# Designing a nanobody against a DUF721 domain-containing protein

The target is a DUF721 domain-containing protein from Barnesiella.

Target sequence: MQRKETQSIGDILDEILQTQKLDIGLDGARARQAWQETMGEVVAQYTEQLSYEKGTLIVTLTSAILRNELFMCRSQIIQKLNDKIGRQTIQNIIFK

Starting nanobody, numbered sequentially along the chain: QVQLQESGGGLVQAGGSLRLSCAASGSTSRIIVTGWYRQAPGKEREQVAGIWSSGITFYADSVKGRFTISRDNDTVYLQMNSLKPEDTAVYYCAARVPSRRVPNELDDYWGQGTQVTVSS

Modelled complex:
């Protein structure tokens, strides 16, 4: 049951910690969102897993054909993803 | 089902230009990427350029700066400038769509090819 309750000092501290964790995770969330918006729904259906670590987007695909095709246009994908994000968040993509 | 028909090939002198067309018909809304491939005599077929439904394009290093791929509705074009004798090949259009028969696989559809001959 969720109700509107008074805000405690613990709630304020949790918010500060979540803000710091959100800043660290924002590039990852932005990268994952940009992938879905840029590559479209069909490619997203073939994307089994997305992970992001320090400039590298790791994309696990269920289709070897799709993986080979995307590898051929990797630099263009990075450029479009970063344009969508609005900053140079992605430096490299690994397709698995 | 998708059907592809290439056109625009021919004979041209080195330094010249040609524009290839790939007209798609059938279930074209399901195409996720359309590409141009070429095969010279005695060589394996190689990918030349591609365009995704998202608009992302890519090119083989051997044609960057000389070839431009574009799409208008269900027709994909390959503008080939500064042609060299090494560009002589049969050029094929191919499209990739999600398979309806095998989950998580792609089906590919190919045109019959169009000859490009670049004379010196």
């Amino acid at each position: 049951m969720q109700r509107k309750e008074t805000q405690s000092i613990g709630d304020i501290l949790d918010e500060i910690l979540q803000t710091q964790k959100l800043d660290i995770g924002l590039d990852g969330a932005r990268a994952r969102q940009a992938w879905q918006e840029t590559m479209g729904e069909v490619v997203a259906q073939y994307t089994e897993q997305l992970s992001y670590e320090k400039g590298t987007l790791i994309v696990t695909l269920t289709s070897a054909i799709l993986r080979n095709e995307l590898f051929m246009c990797r630099s263009q994908i990075i450029q479009k993803l970063n344009d969508k994000i609005g900053r140079q968040t992605i430096q490299n993509i690994i397709f698995k | 089902q998708v059907q592809l028909q290439e056109s625009g090939g021919g004979l041209v002198q080195a330094g010249g230009s040609l524009r290839l067309s790939c007209a798609a018909s059938g279930s074209t809304s399901r195409i996720i990427v359309t590409g141009w491939y070429r095969q010279a005599p005695g060589k394996e077929r190689e990918q030349v350029a591609g365009i995704w439904s998202s608009g992302i394009t890519f090119y083989a290093d051997s044609v960057k700066g000389r070839f431009t791929i574009s799409r208008d509705n269900d027709t994909v074009y390959l503008q080939m400038n500064s042609l060299k004798p090494e560009d002589t090949a049969v050029y094929y259009c191919a499209a990739r769509v999600p398979s309806r028969r095998v989950p998580n696989e792609l089906d590919d559809y190919w045109g019959q090819g169009t000859q490009v001959t670049v004379s010196s």

All structures and binding changes described here are computed predictions, not experimental observations.

## Side chains of CDR3 and CDR2

Trial 1 makes P98M in the binder's CDR3, and the variant is predicted to bind more weakly than the starting design. The proline rests against target V42 and Y46. With the longer, more flexible methionine, the binder cannot be placed reliably, so its contacts offer no explanation. P98 stays.

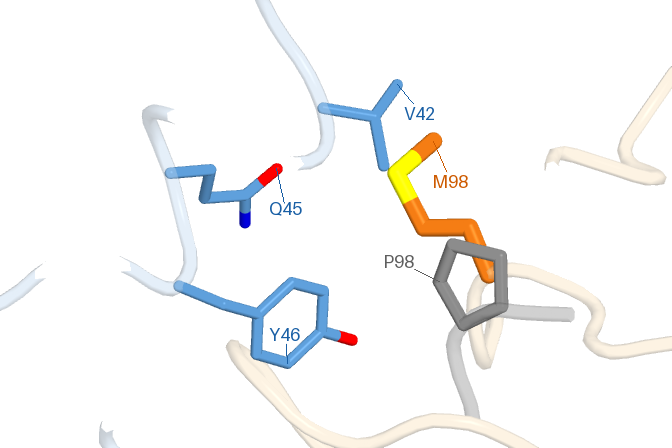
P98M near target V42, Q45 and Y46, with the old side chain in gray, the new one in orange and target residues in blue. Only one of the repeated predictions is pictured each time, with dashes for its possible hydrogen bonds; the text goes by what most predictions agree on, which may be fewer bonds.

Trial 2 combines I56F/R96H, and predicted affinity is about unchanged. In CDR2, F56 still touches target I77 and K80 but exchanges M39 for Q76. In CDR3, H96 replaces the salt bridge to target E69 with a hydrogen bond and lies against I65. Binder N104 and E105 add hydrogen bonds to target T62 and S63, respectively. Gains and losses may cancel, and neither substitution is kept.

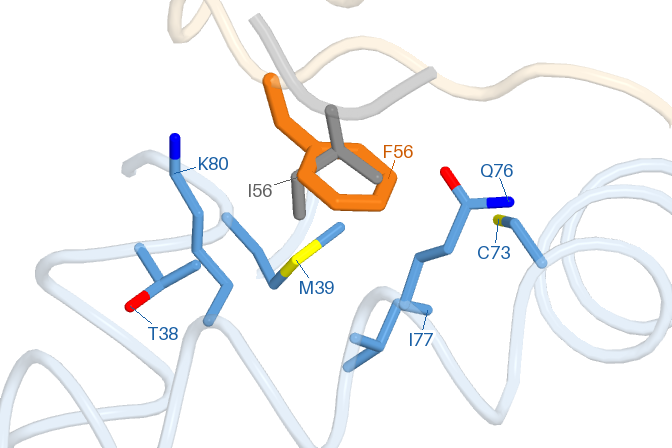
I56F among target M39, Q76, I77 and K80.

In trial 3, P98W ranks lower than the starting design. Again no reliable binding geometry emerges. The space that proline occupies beside target V42 and Y46 may be unsuited to a bulky indole.

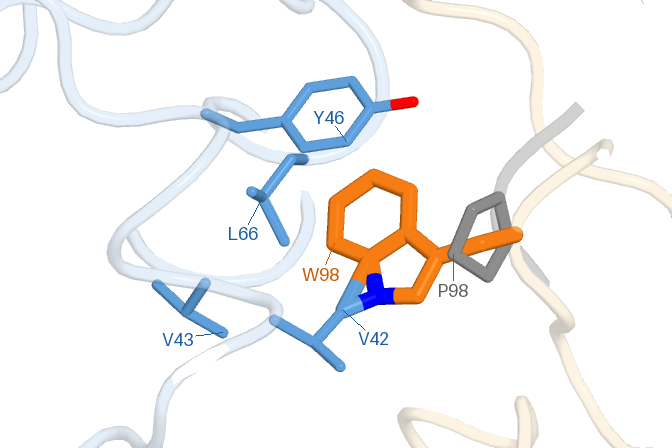
P98W beside target V42, V43, Y46 and L66.

## The CDR2 loop near target M39 and K80

Trial 4 introduces S54A, which ranks about level with the starting design. The serine only grazes target T38 and K80, whereas alanine settles against M39, and binder R96 gains contact with target I65. These small nonpolar additions apparently count for little, and S54 stays.

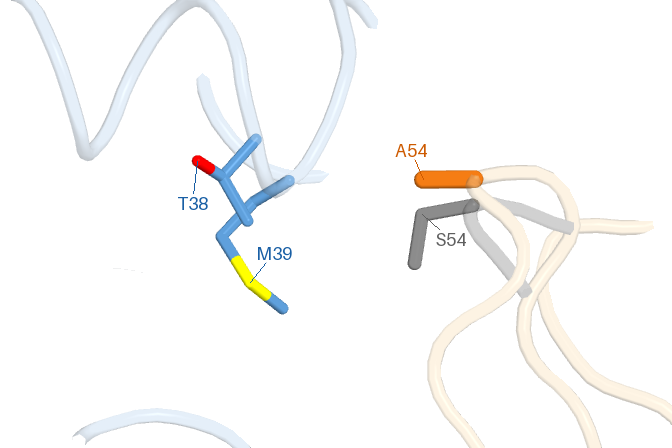
S54A next to target T38 and M39.

I56V, in trial 5, is expected neither to help nor to hurt. The shorter valine keeps target K80 and picks up T38, but loses M39 and I77. The position seems to tolerate a smaller hydrophobic group without profiting from it.

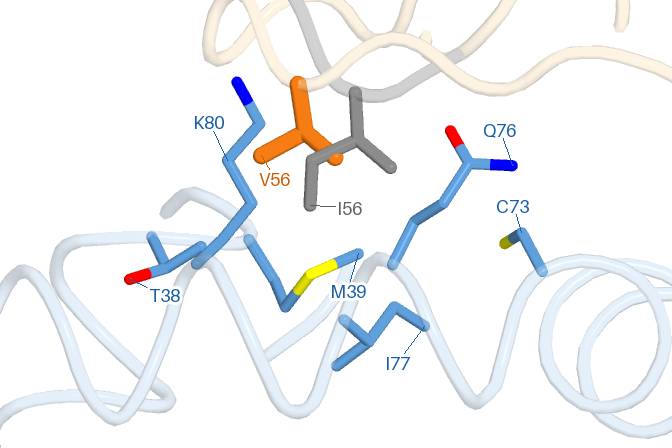
I56V with target T38, M39, I77 and K80.

Trial 6 makes G55D, with little change in predicted binding. An acid could in principle pair with target K80, but aspartate, like glycine, hardly reaches it. Elsewhere, binder S54 and R96 gain packing contacts, while framework residues Y37 and Q47 lose their hydrogen bonds to target E69.

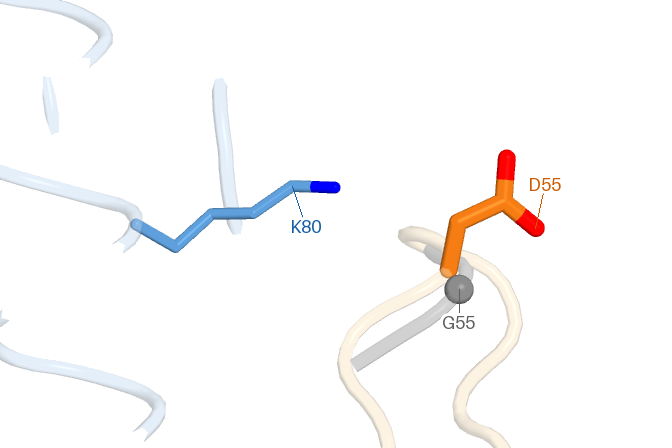
G55D near target K80.

With G55E in trial 7, predicted affinity again holds steady. The longer acid still only brushes target K80. Binder R96 gains packing against target I65 and E69, and the same framework hydrogen bonds disappear. A nearby opposite charge does not guarantee a salt bridge, and G55 is retained.

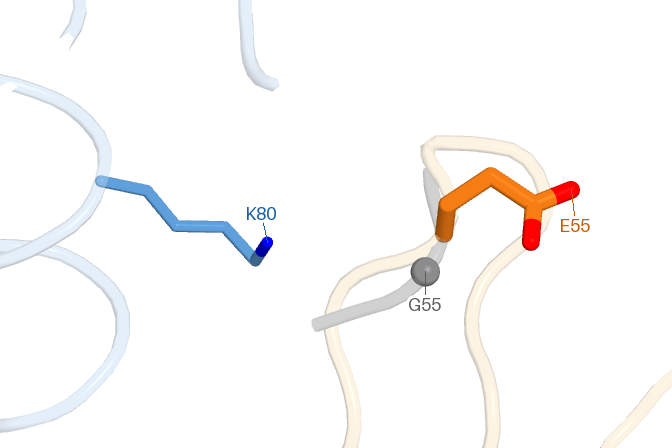
G55E near target K80.

Trial 8 tests I56Y, which is predicted to diminish binding. Isoleucine lies against target M39, I77 and K80, but the tyrosine variant has no dependable placement. Since phenylalanine is tolerated here alongside R96H, the hydroxyl may be more troublesome than the ring, though no contacts confirm this. The starting design remains the best design so far.

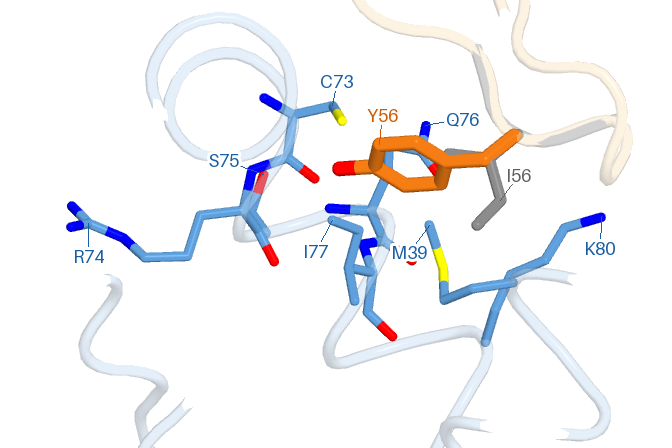
I56Y laid onto the earlier design's pose, near target M39, C73, Q76, I77 and K80.

## Position 52 and the CDR3 loop

Trial 9 pairs W52F/N104L, and the variant is predicted to bind far more tightly. Binder W52 touches target V43, L66, E69, L70 and C73, and the smaller F52 keeps L66, E69 and L70. L104 lies against target T62, as the asparagine does.

The surroundings also shift: binder I32 meets target L66, binder S54 meets target M39, and binder T57 gains a backbone hydrogen bond with target Q76, while binder L106 leaves target I65. A smaller ring may let CDR2 seat better, but this trial alone cannot divide the credit. Both substitutions are carried forward.

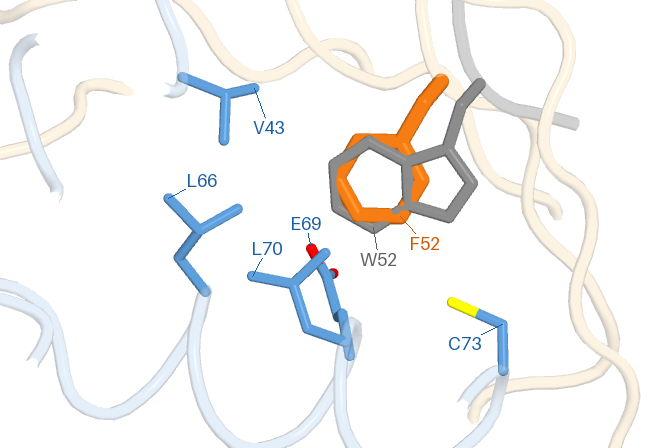
W52F against target V43, L66, E69, L70 and C73.

Trial 10 adds P98V to this new design, and predicted affinity falls sharply. Valine keeps target Y46 but loses V42, and binder I32 moves from target L66 to Y46. Valine is nonpolar and close to proline in size, so the loss suggests that proline's ring shape or its restraint on the backbone matters.

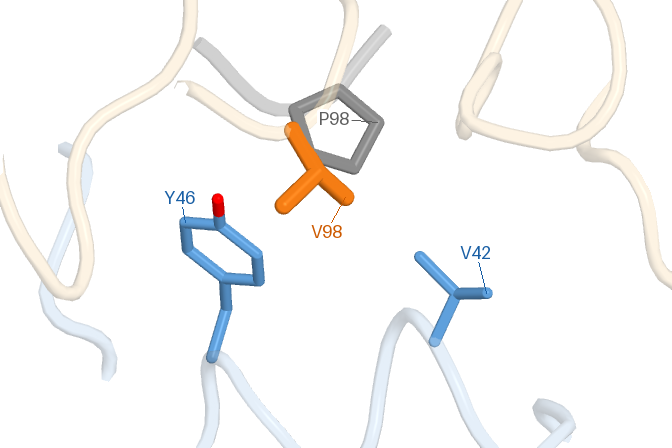
P98V beside target V42 and Y46.

In trial 11, F52L/P98S ranks far lower than the best design so far. L52 retains only target L70, giving up L66 and E69. S98 loses target V42, and binder I32 shifts as it does with valine. Both sites appear less well packed, so either could be responsible. F52 and P98 stay.

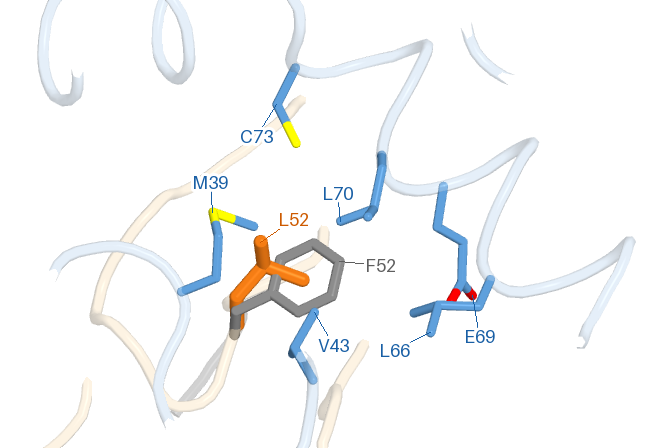
F52L near target L66, E69, L70 and C73.

## Positions 54 and 56 of CDR2

Trial 12 makes S54V, which is predicted to boost binding. In this background serine already touches target M39, and valine has the same partner. The likely difference is chemical: a branched hydrocarbon suits methionine better than a hydroxyl does, and offers more surface than the alanine tried earlier. V54 is carried forward.

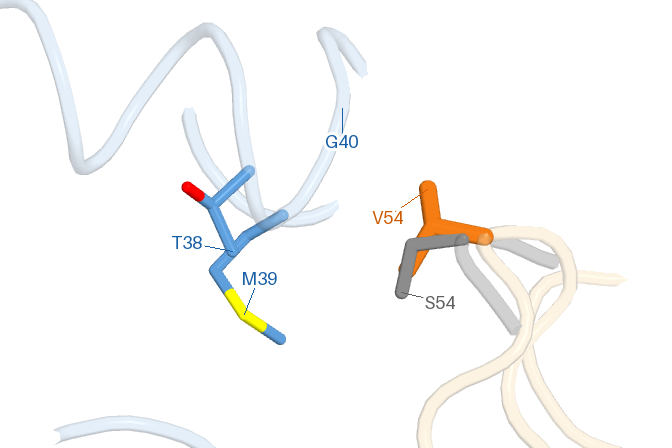
S54V beside target T38, M39 and G40.

Trial 13 applies I56F alone, and predicted affinity rises. Isoleucine now contacts target M39, C73, Q76, I77 and K80. Phenylalanine keeps them all and extends to T38, while binder F52 gains contact with target L66. The broad ring probably covers this patch between helices more fully. Its lack of benefit in trial 2 could reflect either R96H or the different neighbors in CDR2. F56 joins the best design so far.

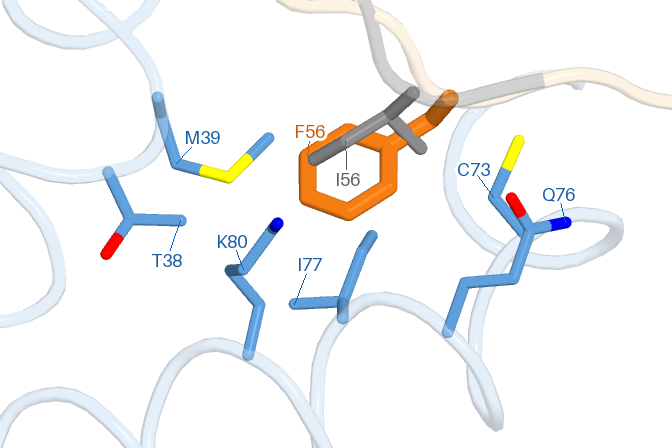
I56F among target T38, M39, C73, Q76, I77 and K80.

## Around target T62 and the adjoining helix

L104T, in trial 14, leaves predicted binding about the same. Leucine rests on target T62, whereas threonine only skims T62 and Y46, and binder P103 gains a backbone hydrogen bond with target Y46. Either that bond compensates or the leucine contact contributes little. L104 stays.

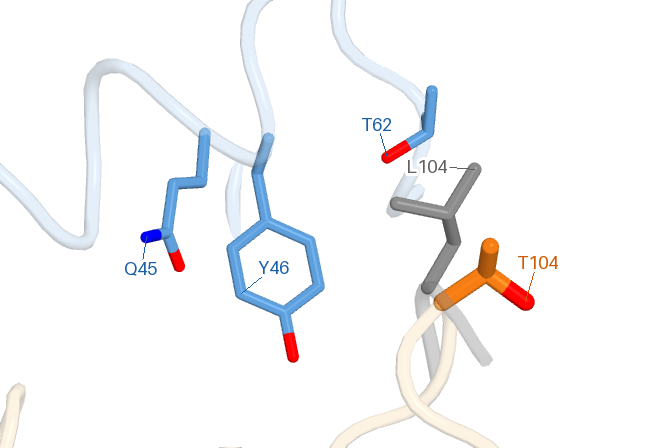
L104T near target Q45, Y46 and T62.

Trial 15 makes L106I, which ranks alongside the best design so far. Isoleucine keeps target Y46 and adds L66, and binder R96 gains packing against target E69. However, binder F52 loses target L66 and binder V54 loses target M39. The contacts seem merely redistributed, and the substitution is not kept.

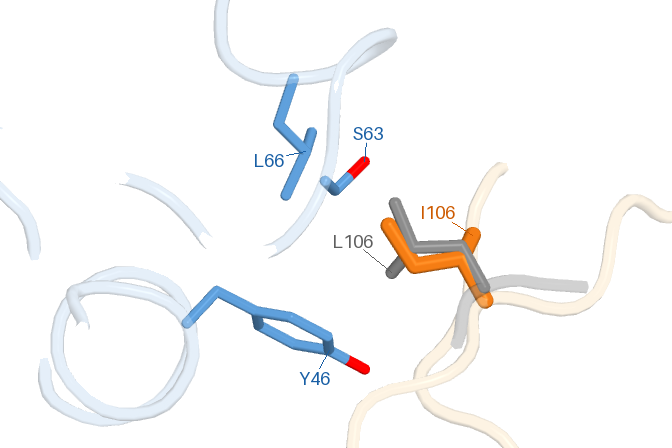
L106I with target Y46, S63 and L66.

In trial 16, R96Y is expected to hurt binding. Tyrosine preserves the contact with target I65, which binder L106 now also touches, but the salt bridge to target E69 is gone. Together with trial 2, where histidine keeps a hydrogen bond to that glutamate, this suggests that the position needs to supply it with a polar partner. R96 stays.

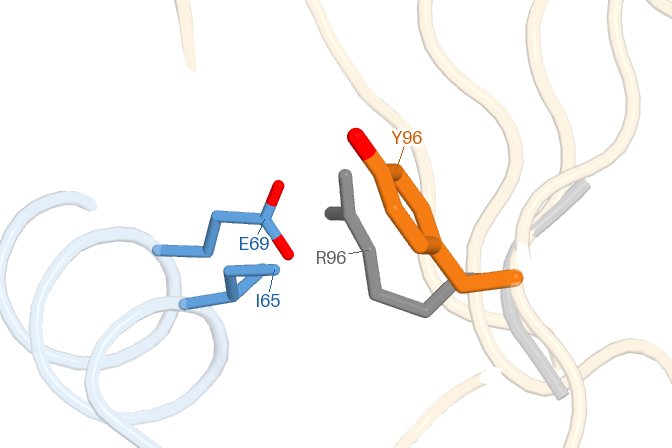
R96Y facing target I65 and E69.

Trial 17 introduces L104K, with no appreciable change in predicted affinity. Lysine lies against target T62 just as leucine does, perhaps through its hydrocarbon stem. Nonpolar, polar and charged residues thus perform similarly here, and L104 is retained.

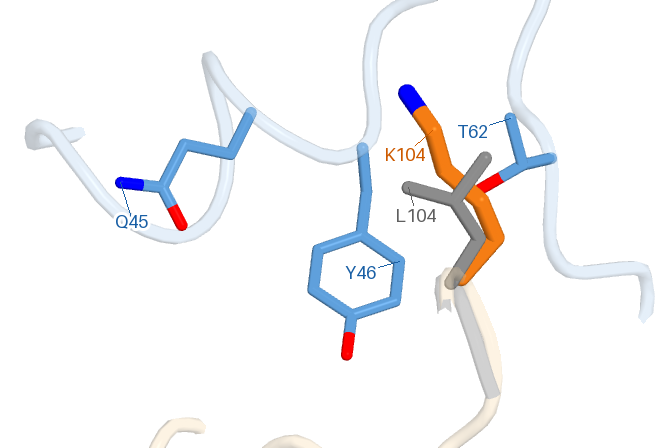
L104K near target Q45, Y46 and T62.

Trial 18 makes the reversion F52W, and the variant is predicted to bind more weakly. Tryptophan reaches target V43 but loses C73. Binder V54 also parts from target M39, although binder R96 gains packing against target E69. The larger ring may disturb the seating of CDR2. Because this trial isolates position 52, it supports a contribution from W52F to the gain in trial 9. F52 stays.

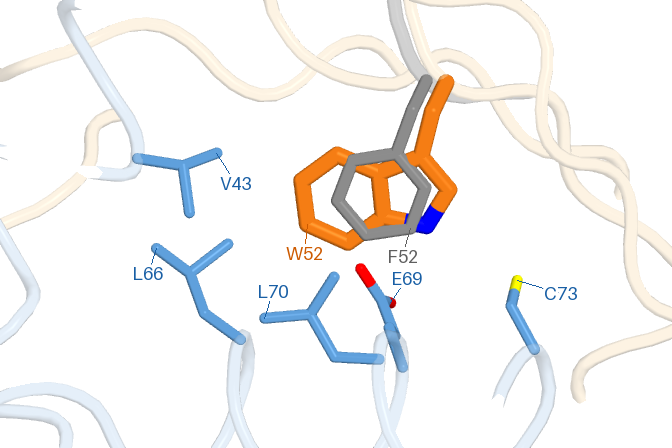
F52W against target V43, L66, E69 and L70.

## The whole interface

The best design overall comes from trial 13 and carries W52F/S54V/I56F/N104L. It is predicted to bind far more tightly than the starting design, with a confidently modelled interface.

Final sequence: QVQLQESGGGLVQAGGSLRLSCAASGSTSRIIVTGWYRQAPGKEREQVAGIFSVGFTFYADSVKGRFTISRDNDTVYLQMNSLKPEDTAVYYCAARVPSRRVPLELDDYWGQGTQVTVSS

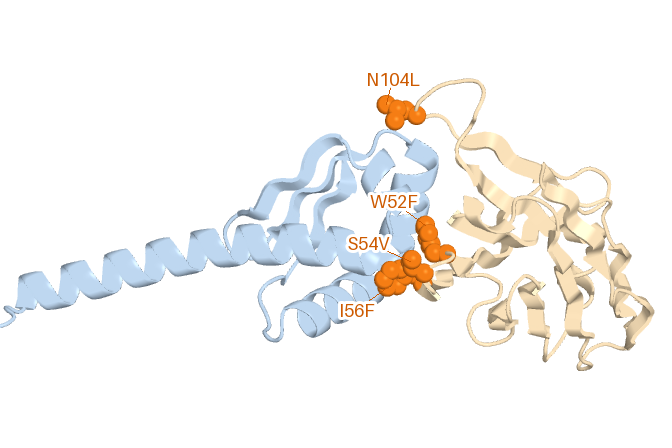
The final complex, with the target in pale blue, the binder in pale orange and the side chains that differ from the start as orange spheres.

The predictions favor a hydrophobic CDR2 fitted to the target's helices. This means phenylalanine at binder position 52 against target L66, E69, L70 and C73, valine at 54 against target M39, and phenylalanine at 56 spanning target T38 and M39 on one side and I77 and K80 on the other. In CDR3, they favor proline at 98 against target V42 and Y46, and arginine at 96 paired with target E69. Binder position 104 is permissive, and 106 accepts leucine or isoleucine. Binder I32, Q47, T57, F58 and E105 also make contacts, but their importance is untested.

The predictions argue against replacing P98, enlarging position 52 to tryptophan, or placing tyrosine at 56 or 96. Leucine at 52 is suspect, though it is tested only together with P98S, and an acid at 55 brings no expected benefit.